# Shaping a nanobody against a cupin protein

A tyrosine on a loop of the target, a cupin domain-containing protein from Bacillales, is the landmark of this site. All three CDR loops of the starting nanobody meet it, as does the framework. Nearby, a helix presents a pair of glutamates.

Target sequence: MMTDRDTLDVTYPFQGVERRVLAYNDKLMLVEHLLAEGSNFPAHSHYHEQIFYILEGRVKVLCEDTEYEVKAGGSFVIPGGREHSVHAMEDTVSLDIFTPAREEYMP

Starting nanobody: EVQLVESGGGLVQPGGSLTLSCAASGFISSINDDAWYRQAPGKKRELVAGISSRGITHYMDSVKGRFTISRDNAKNSVYLQMNSLRAEDTAVYYCARYDYDEYTGNDWLESWGQGTLVTVSS

A model of the two together, with the target as the first chain:
């Protein structure tokens, strides 16, 4: 099923962060996050496996005491249960994939 | 504050079965996920199974078909039925609970039990 991001609801989980759930079923979820420079996703974990892909910008990822810098064109895999946080080093657009779908995000 | 207490661990022979239980008490949100993790000596803790607030389950590949996660909301309890146990399943098993803010959907509370030991030996 095709969706158009411009018609989707936007939520604001944290200061400087916009979230759009682009597509999902029970098994998979695709989410777009827009992160203003300097914004943060606080440290957290969830049992959902996650991949994110940086479409534009650059982030610093702290995952279980190791820092990674991920810039446009880069991707990162977070296994289920691993604590992570994300800091936007510049205005960033990320695409995030979860399995299974995160029900708390569903519109 | 949510408190989690695991039980049901023990010594079992290969091919045997155990049922782990995780009882939750304290503050209970309306939107939560539950999961079982395990940690063998010298290994990183790994996800075994998860169950969403709507009852959708997820399993690591090595336990699919052998383990079943379930939840009994009336007893505020989560279970892990473990069948066809193998030596590599030996670990301390932990339950975890993820509570969400029902207005924003943000992750705001993560709770862990103290663990229950499962030993599978021939």
């Amino acid at each position: 099923m095709m969706t158009d991001r411009d018609t989707l609801d936007v939520t604001y989980p944290f200061q400087g962060v916009e979230r759009r759930v682009l597509a999902y079923n029970d098994k998979l979820m695709l989410v777009e996050h827009l992160l203003a420079e300097g914004s943060n996703f606080p440290a957290h974990s969830h049992y959902h496996e996650q991949i994110f892909y940086i479409l534009e910008g650059r982030v610093k990822v702290l995952c279980e005491d190791t820092e990674y810098e991920v810039k446009a064109g880069g991707s990162f895999v977070i296994p289920g249960g691993r604590e992570h946080s994300v800091h936007a080093m510049e205005d960033t657009v990320s695409l995030d994939i979860f399995t299974p779908a995160r029900e708390e995000y569903m519109p | 504050e949510v408190q989690l207490v695991e039980s049901g661990g023990g010594l079992v022979q290969p091919g045997g079965s155990l049922t782990l239980s995780c009882a939750a008490s304290g503050f209970i949100s309306s939107i939560n996920d539950d999961a079982w993790y395990r940690q063998a000596p010298g290994k990183k803790r790994e996800l075994v199974a998860g169950i969403s607030s709507r009852g959708i389950t997820h399993y690591m590949d090595s336990v699919k078909g052998r383990f079943t996660i379930s939840r009994d909301n009336a007893k505020n309890s989560v279970y892990l039925q473990m069948n066809s146990l193998r030596a590599e399943d030996t670990a301390v098993y932990y339950c975890a609970r993820y509570d969400y803010d029902e207005y924003t959907g943000n992750d705001w509370l993560e709770s862990w039990g103290q663990g229950t030991l499962v030993t599978v030996s021939s």

The structures and outcomes here are plausible predictions from a model, and none has been measured. Numbering runs sequentially along each chain rather than by an antibody scheme. Every mutation is in the binder, and each mutant is compared with the parent sequence, the best design so far.

## 1. I56Q and T104Y

Computed binding goes down. In the parent sequence, I56 of CDR2 rests against target D26, while T104 of CDR3 has no lasting partner. With a polar amide at the first position and a bulky ring at the second, the mutant has no reliable placement on the target, and either change could be responsible.

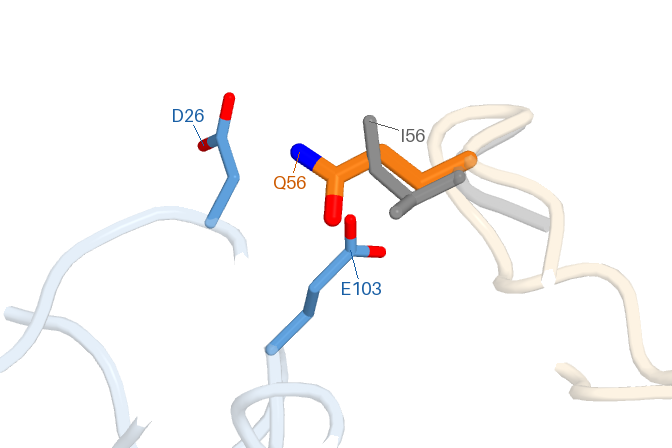
I56Q beside target D26 and E103, with the old side chain gray, the new one orange and target residues blue. Throughout, dashed lines are the polar contacts of just the one model drawn; the text goes by what most predictions agree on, which may be fewer bonds.

## 2. G50V and I56L

This pair lowers computed binding. G50 of CDR2 grazes target Y47, so valine may crowd the ring, while leucine moves the branch point of the side chain facing target D26. No dependable complex emerges to test either idea.

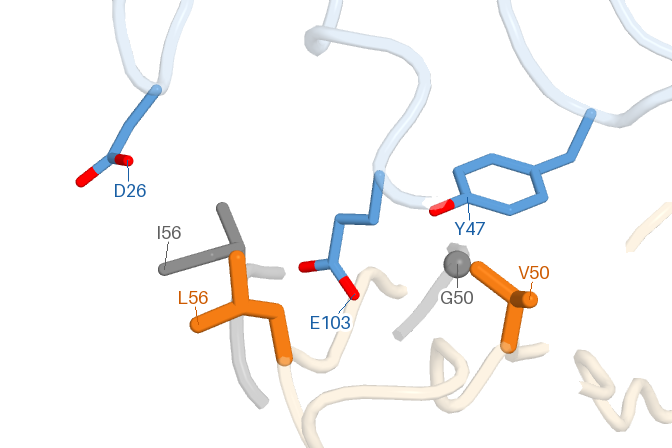
I56L and G50V with target D26, Y47 and E103.

## 3. Y100N and N106M

Computed binding falls. In CDR3, Y100 lies against target E104, and N106 touches target P13 and F14 while hydrogen bonding to the P13 backbone. The mutant, whose pose is uncertain, gives up both a broad aromatic face and an amide suited to that bond.

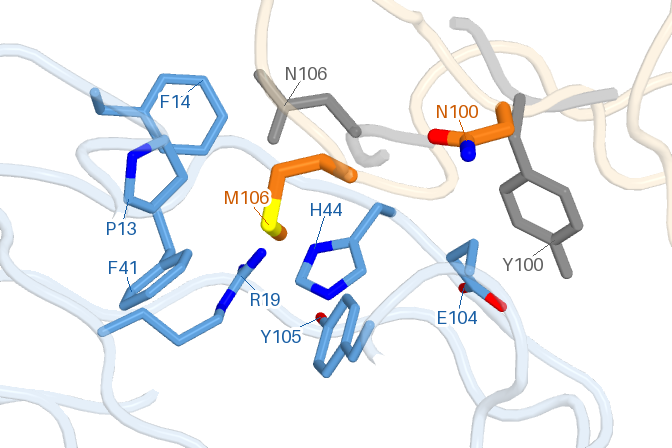
N106M and Y100N among target residues including P13, F14 and E104.

## 4. I56Y and D107G

The result is a drop in computed binding. Tyrosine may be too large for the place I56 occupies beside target D26. Binder D107 has no steady contact to lose, though glycine could loosen CDR3. The model cannot settle where either new residue sits.

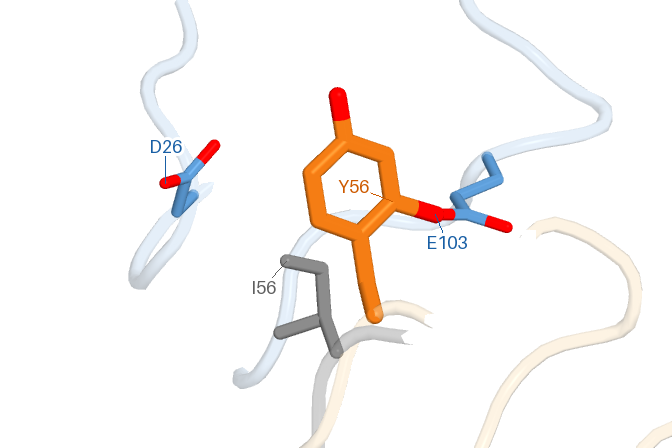
I56Y near target D26 and E103.

## 5. T104Y

Alone, T104Y sends computed binding down, so it could account for the loss in mutant 1. The threonine has no regular partner on the target and the mutant has no trustworthy pose, so contacts do not explain the result.

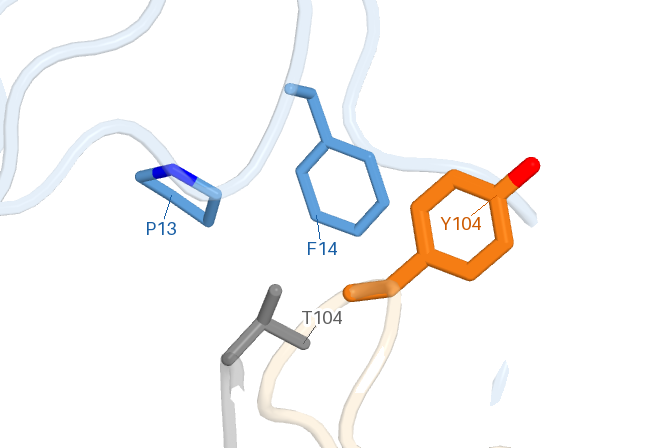
T104Y laid onto the parent's pose, near target P13 and F14.

## 6. S53N and Y98E

Computed binding declines. S53 of CDR2 hydrogen bonds to target E103, and Y98 of CDR3 leans on target H46 and Y47. Asparagine changes the reach of the hydrogen bond donor, while glutamate trades a ring for negative charge at a site already carrying acids. Either could explain why the mutant docks unconvincingly.

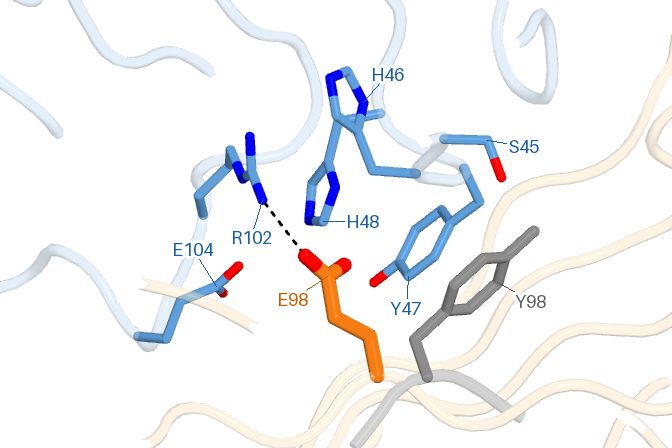
Y98E with target S45, H46, Y47 and their neighbors.

## 7. R54W and H58G

Together these reduce computed binding. In CDR2, R54 lies along target E103 and M106, with a backbone hydrogen bond to E103, and H58 meets target P100. The new contacts are unresolved, but the mutant loses a positive charge beside an acid and a ring beside a proline.

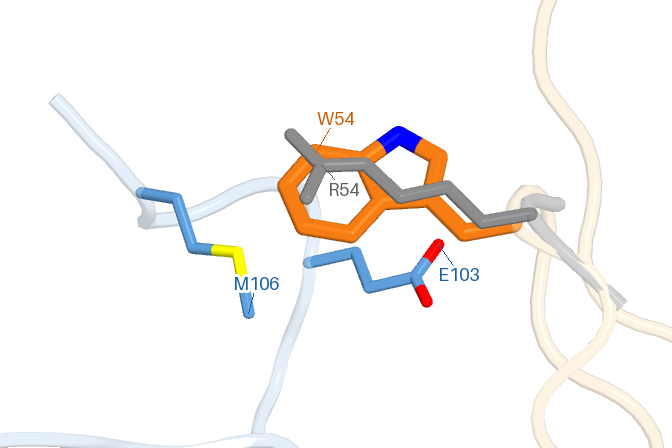
R54W laid onto the parent's pose, with target E103 and M106.

## 8. R54K and Y100T

Computed binding goes down. Lysine preserves the charge near target E103 but lacks arginine's flat guanidinium group, and threonine offers target E104 much less surface than tyrosine does. The complex is poorly defined, and the two effects cannot be separated.

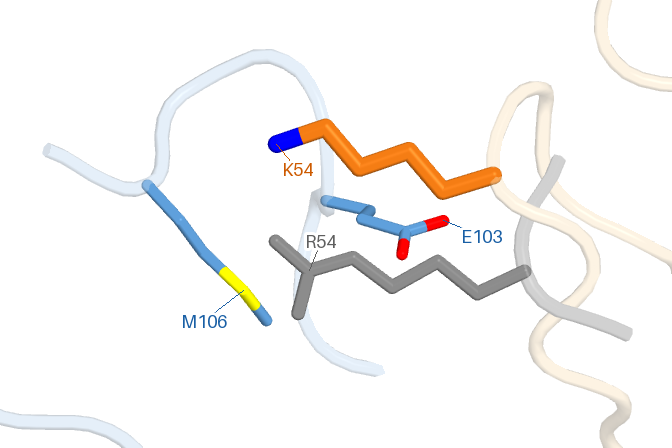
R54K beside target E103 and M106.

## 9. E110P

Computed binding goes up sharply. E110 of CDR3 hydrogen bonds to target S45, whereas proline only brushes it. The gains appear elsewhere: binder L47 now meets target G80, binder I56 reaches target P100, and binder H58 settles against target Y47.

Proline restricts the backbone and may hold CDR3 in a shape that seats the whole nanobody better. Shedding a negative charge may also help. This mutant becomes the parent sequence.

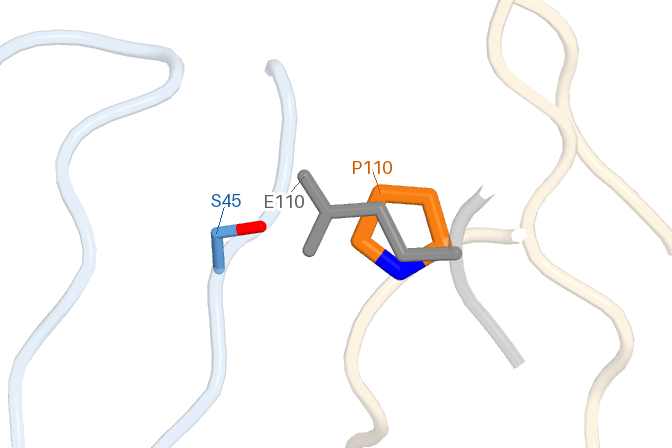
E110P next to target S45.

## 10. G50D and N106L

A steep fall in computed binding follows. Aspartate adds bulk and charge where glycine skims target Y47, and leucine's side chain cannot hydrogen bond to the backbone of target P13 as asparagine's does. No clear pose remains. Mutants 2 and 3 point the same way, though neither position is changed alone.

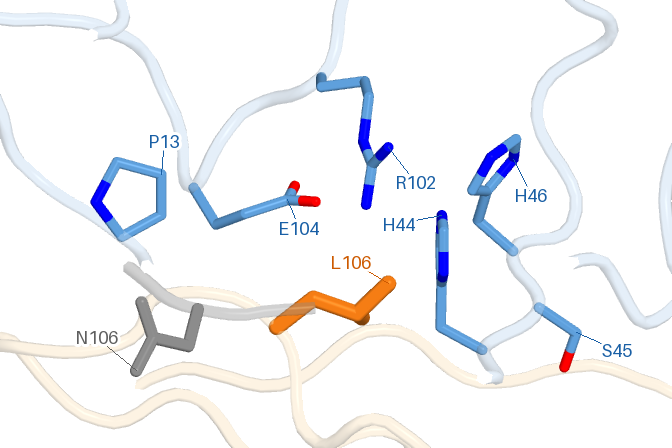
N106L laid onto the parent's pose, with target residues including P13, R102 and E104.

## 11. D33F and I56K

Computed binding drops heavily. D33 of CDR1 touches target Y47 and sits close to the like charges of target E103 and E104, while binder I56 contacts target D26 and P100. Removing an acid and adding a base looks attractive electrostatically, yet the mutant finds no convincing fit. The shapes of the new side chains may outweigh their charges.

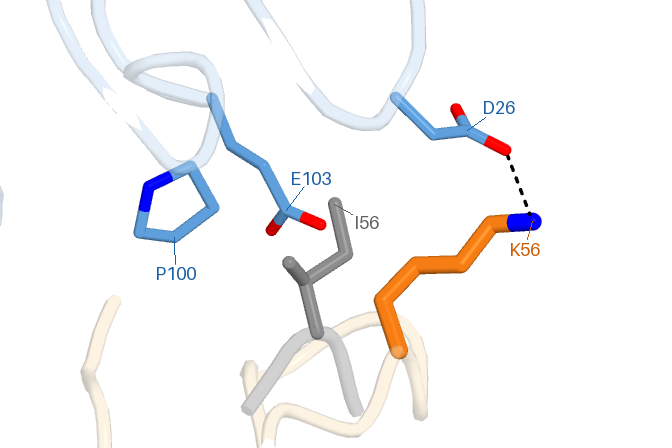
I56K with target D26, P100 and E103.

## 12. H58S and Y100N

Here computed binding goes down a long way. Binder H58 nestles among target Y47, E49 and P100 and hydrogen bonds to E49, while binder Y100 covers target E104. Small polar side chains probably cannot fill the space these rings leave, although the mutant's own contacts are uncertain.

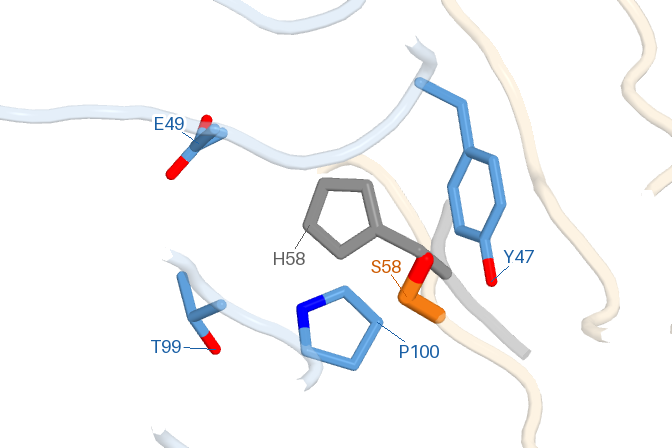
H58S among target Y47, E49, T99 and P100.

## 13. I56Q

On its own, I56Q lowers computed binding. Glutamine gains a hydrogen bond to the backbone of target D26, but gives up isoleucine's packing against target D26 and P100 and its backbone bond to target Y47.

The effects spread. Binder R45 gains a backbone hydrogen bond to target R82, but binder R54 loses its salt bridge to target D26, binder H58 its packing against target E49, and binder Y98 its bond to target S45. The losses apparently outweigh the gains.

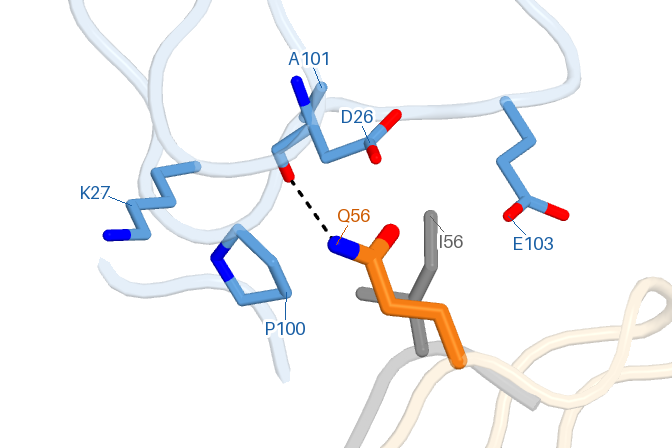
I56Q with target D26, K27, P100, A101 and E103.

## 14. D34E and I56Q

Computed binding rises. Binder Q56 again bonds to the backbone of target D26, and this time it also rests against target P100. In CDR3, D107 gains a salt bridge to target R19 and contact with target F41, while binder S53 loses its bond to target E103.

Only D34E distinguishes this mutant from the previous one, so it makes the difference when Q56 is present. Yet this CDR1 residue hardly reaches target Y47 in either form, which suggests an indirect effect on how the loops sit. Both mutations join the parent sequence.

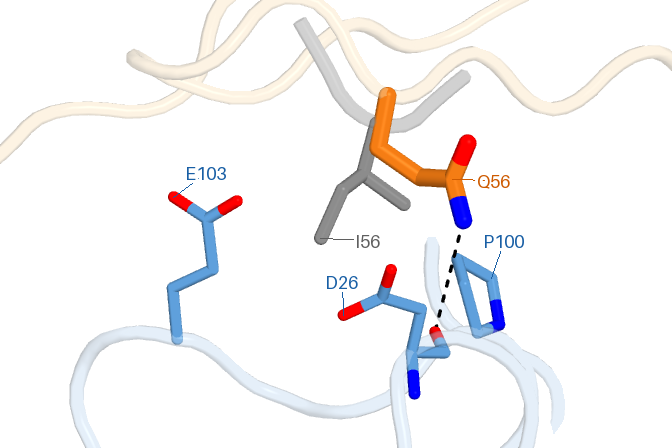
I56Q beside target D26, P100 and E103.

## 15. E34V and S52K

Computed binding plunges. S52 of CDR2 hydrogen bonds to target E103 and, through its backbone, to target Y47. Lysine complements the acid but may be too long for this spot. Valine also removes the newly acquired E34, at the fringe of target Y47, so either mutation could explain the loss of a defined pose.

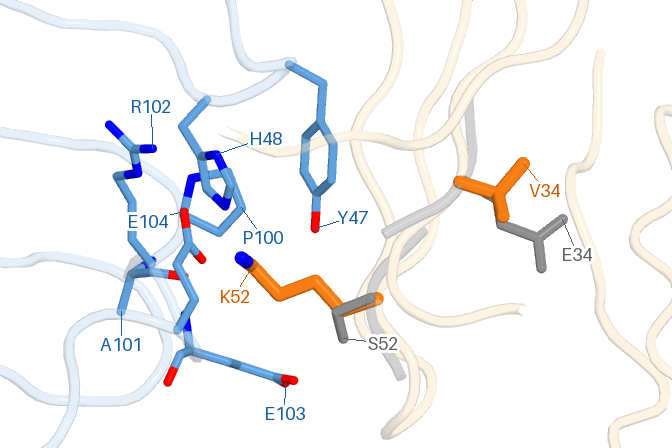
S52K and E34V laid onto the parent's pose, with target residues including Y47 and E103.

## 16. I28L and W108H

This pair raises computed binding greatly. W108 of CDR3 only skirts target H44 and S45, whereas H108 forms a backbone-to-backbone hydrogen bond with S45. The smaller ring may let the main chains approach. Binder Q56 also gains a hydrogen bond to target Y47.

Position 28 in CDR1 makes no persistent contact before or after, but an indirect contribution remains possible. Both mutations are carried forward.

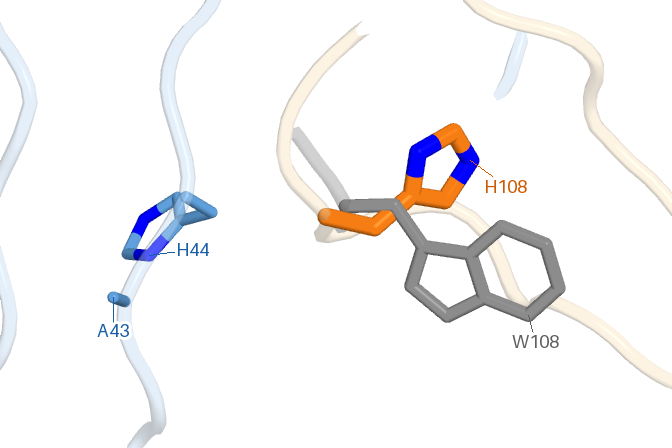
W108H near target A43 and H44.

## 17. H108N

Computed binding goes down. Asparagine retains the main-chain bond with target S45, but binder Q56 loses its bond to target Y47. Being smaller than tryptophan therefore seems insufficient, and the histidine ring may help orient the nanobody. The parent sequence keeps H108.

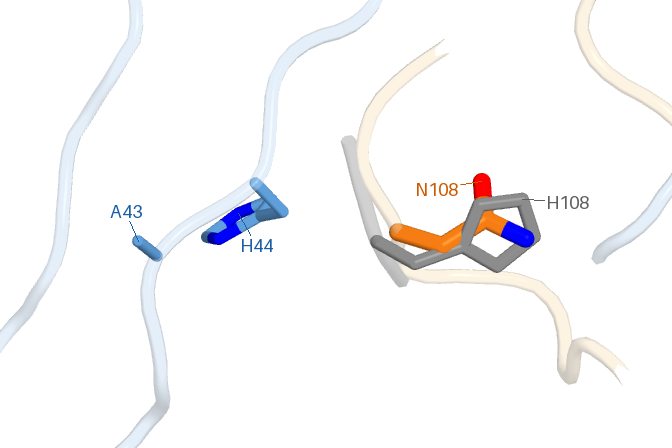
H108N near target A43 and H44.

## The resulting design

The best design is mutant 16, which carries I28L, D34E, I56Q, W108H and E110P. Its computed binding is far above that of the start, and its interface is confidently predicted.

Final sequence: EVQLVESGGGLVQPGGSLTLSCAASGFLSSINDEAWYRQAPGKKRELVAGISSRGQTHYMDSVKGRFTISRDNAKNSVYLQMNSLRAEDTAVYYCARYDYDEYTGNDHLPSWGQGTLVTVSS

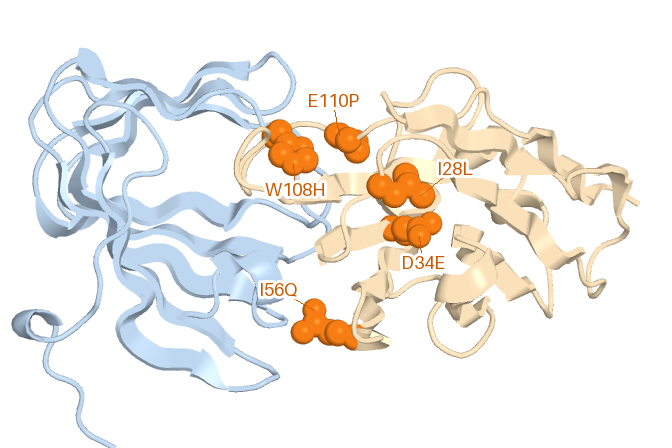
The whole final complex, with the target pale blue, the binder pale orange and side chains that differ from the start as orange spheres.

## What this target wants

Around target Y47, the predictions favor close packing from binder D33, L47 and H58, with small residues at binder positions 50 and 52. Glutamine at 56 adds a hydrogen bond to that tyrosine, but is favored only in designs that also carry E34.

Along the acidic helix, they favor hydrogen bond donors and a well-placed positive charge. Binder S52 and Q56 bond to target E103, binder R54 forms a salt bridge with it, and binder Y100 offers target E104 both a ring and a hydroxyl.

Elsewhere in CDR3, the favored design uses the amide of N106 to reach the target backbone and the acid of D107 to pair with target R19 and R102. Binder Y98 and the backbone of H108 hold target S45, while hydrophobic L109 lies against target A43, H44 and E83, followed by proline at binder position 110.

The predictions disfavor tyrosine at binder position 104 and asparagine in place of H108. They also argue against enlarging binder residues 50 or 52, removing the rings at 58, 98 or 100, and making 106 hydrophobic, although those lessons rest on paired mutations.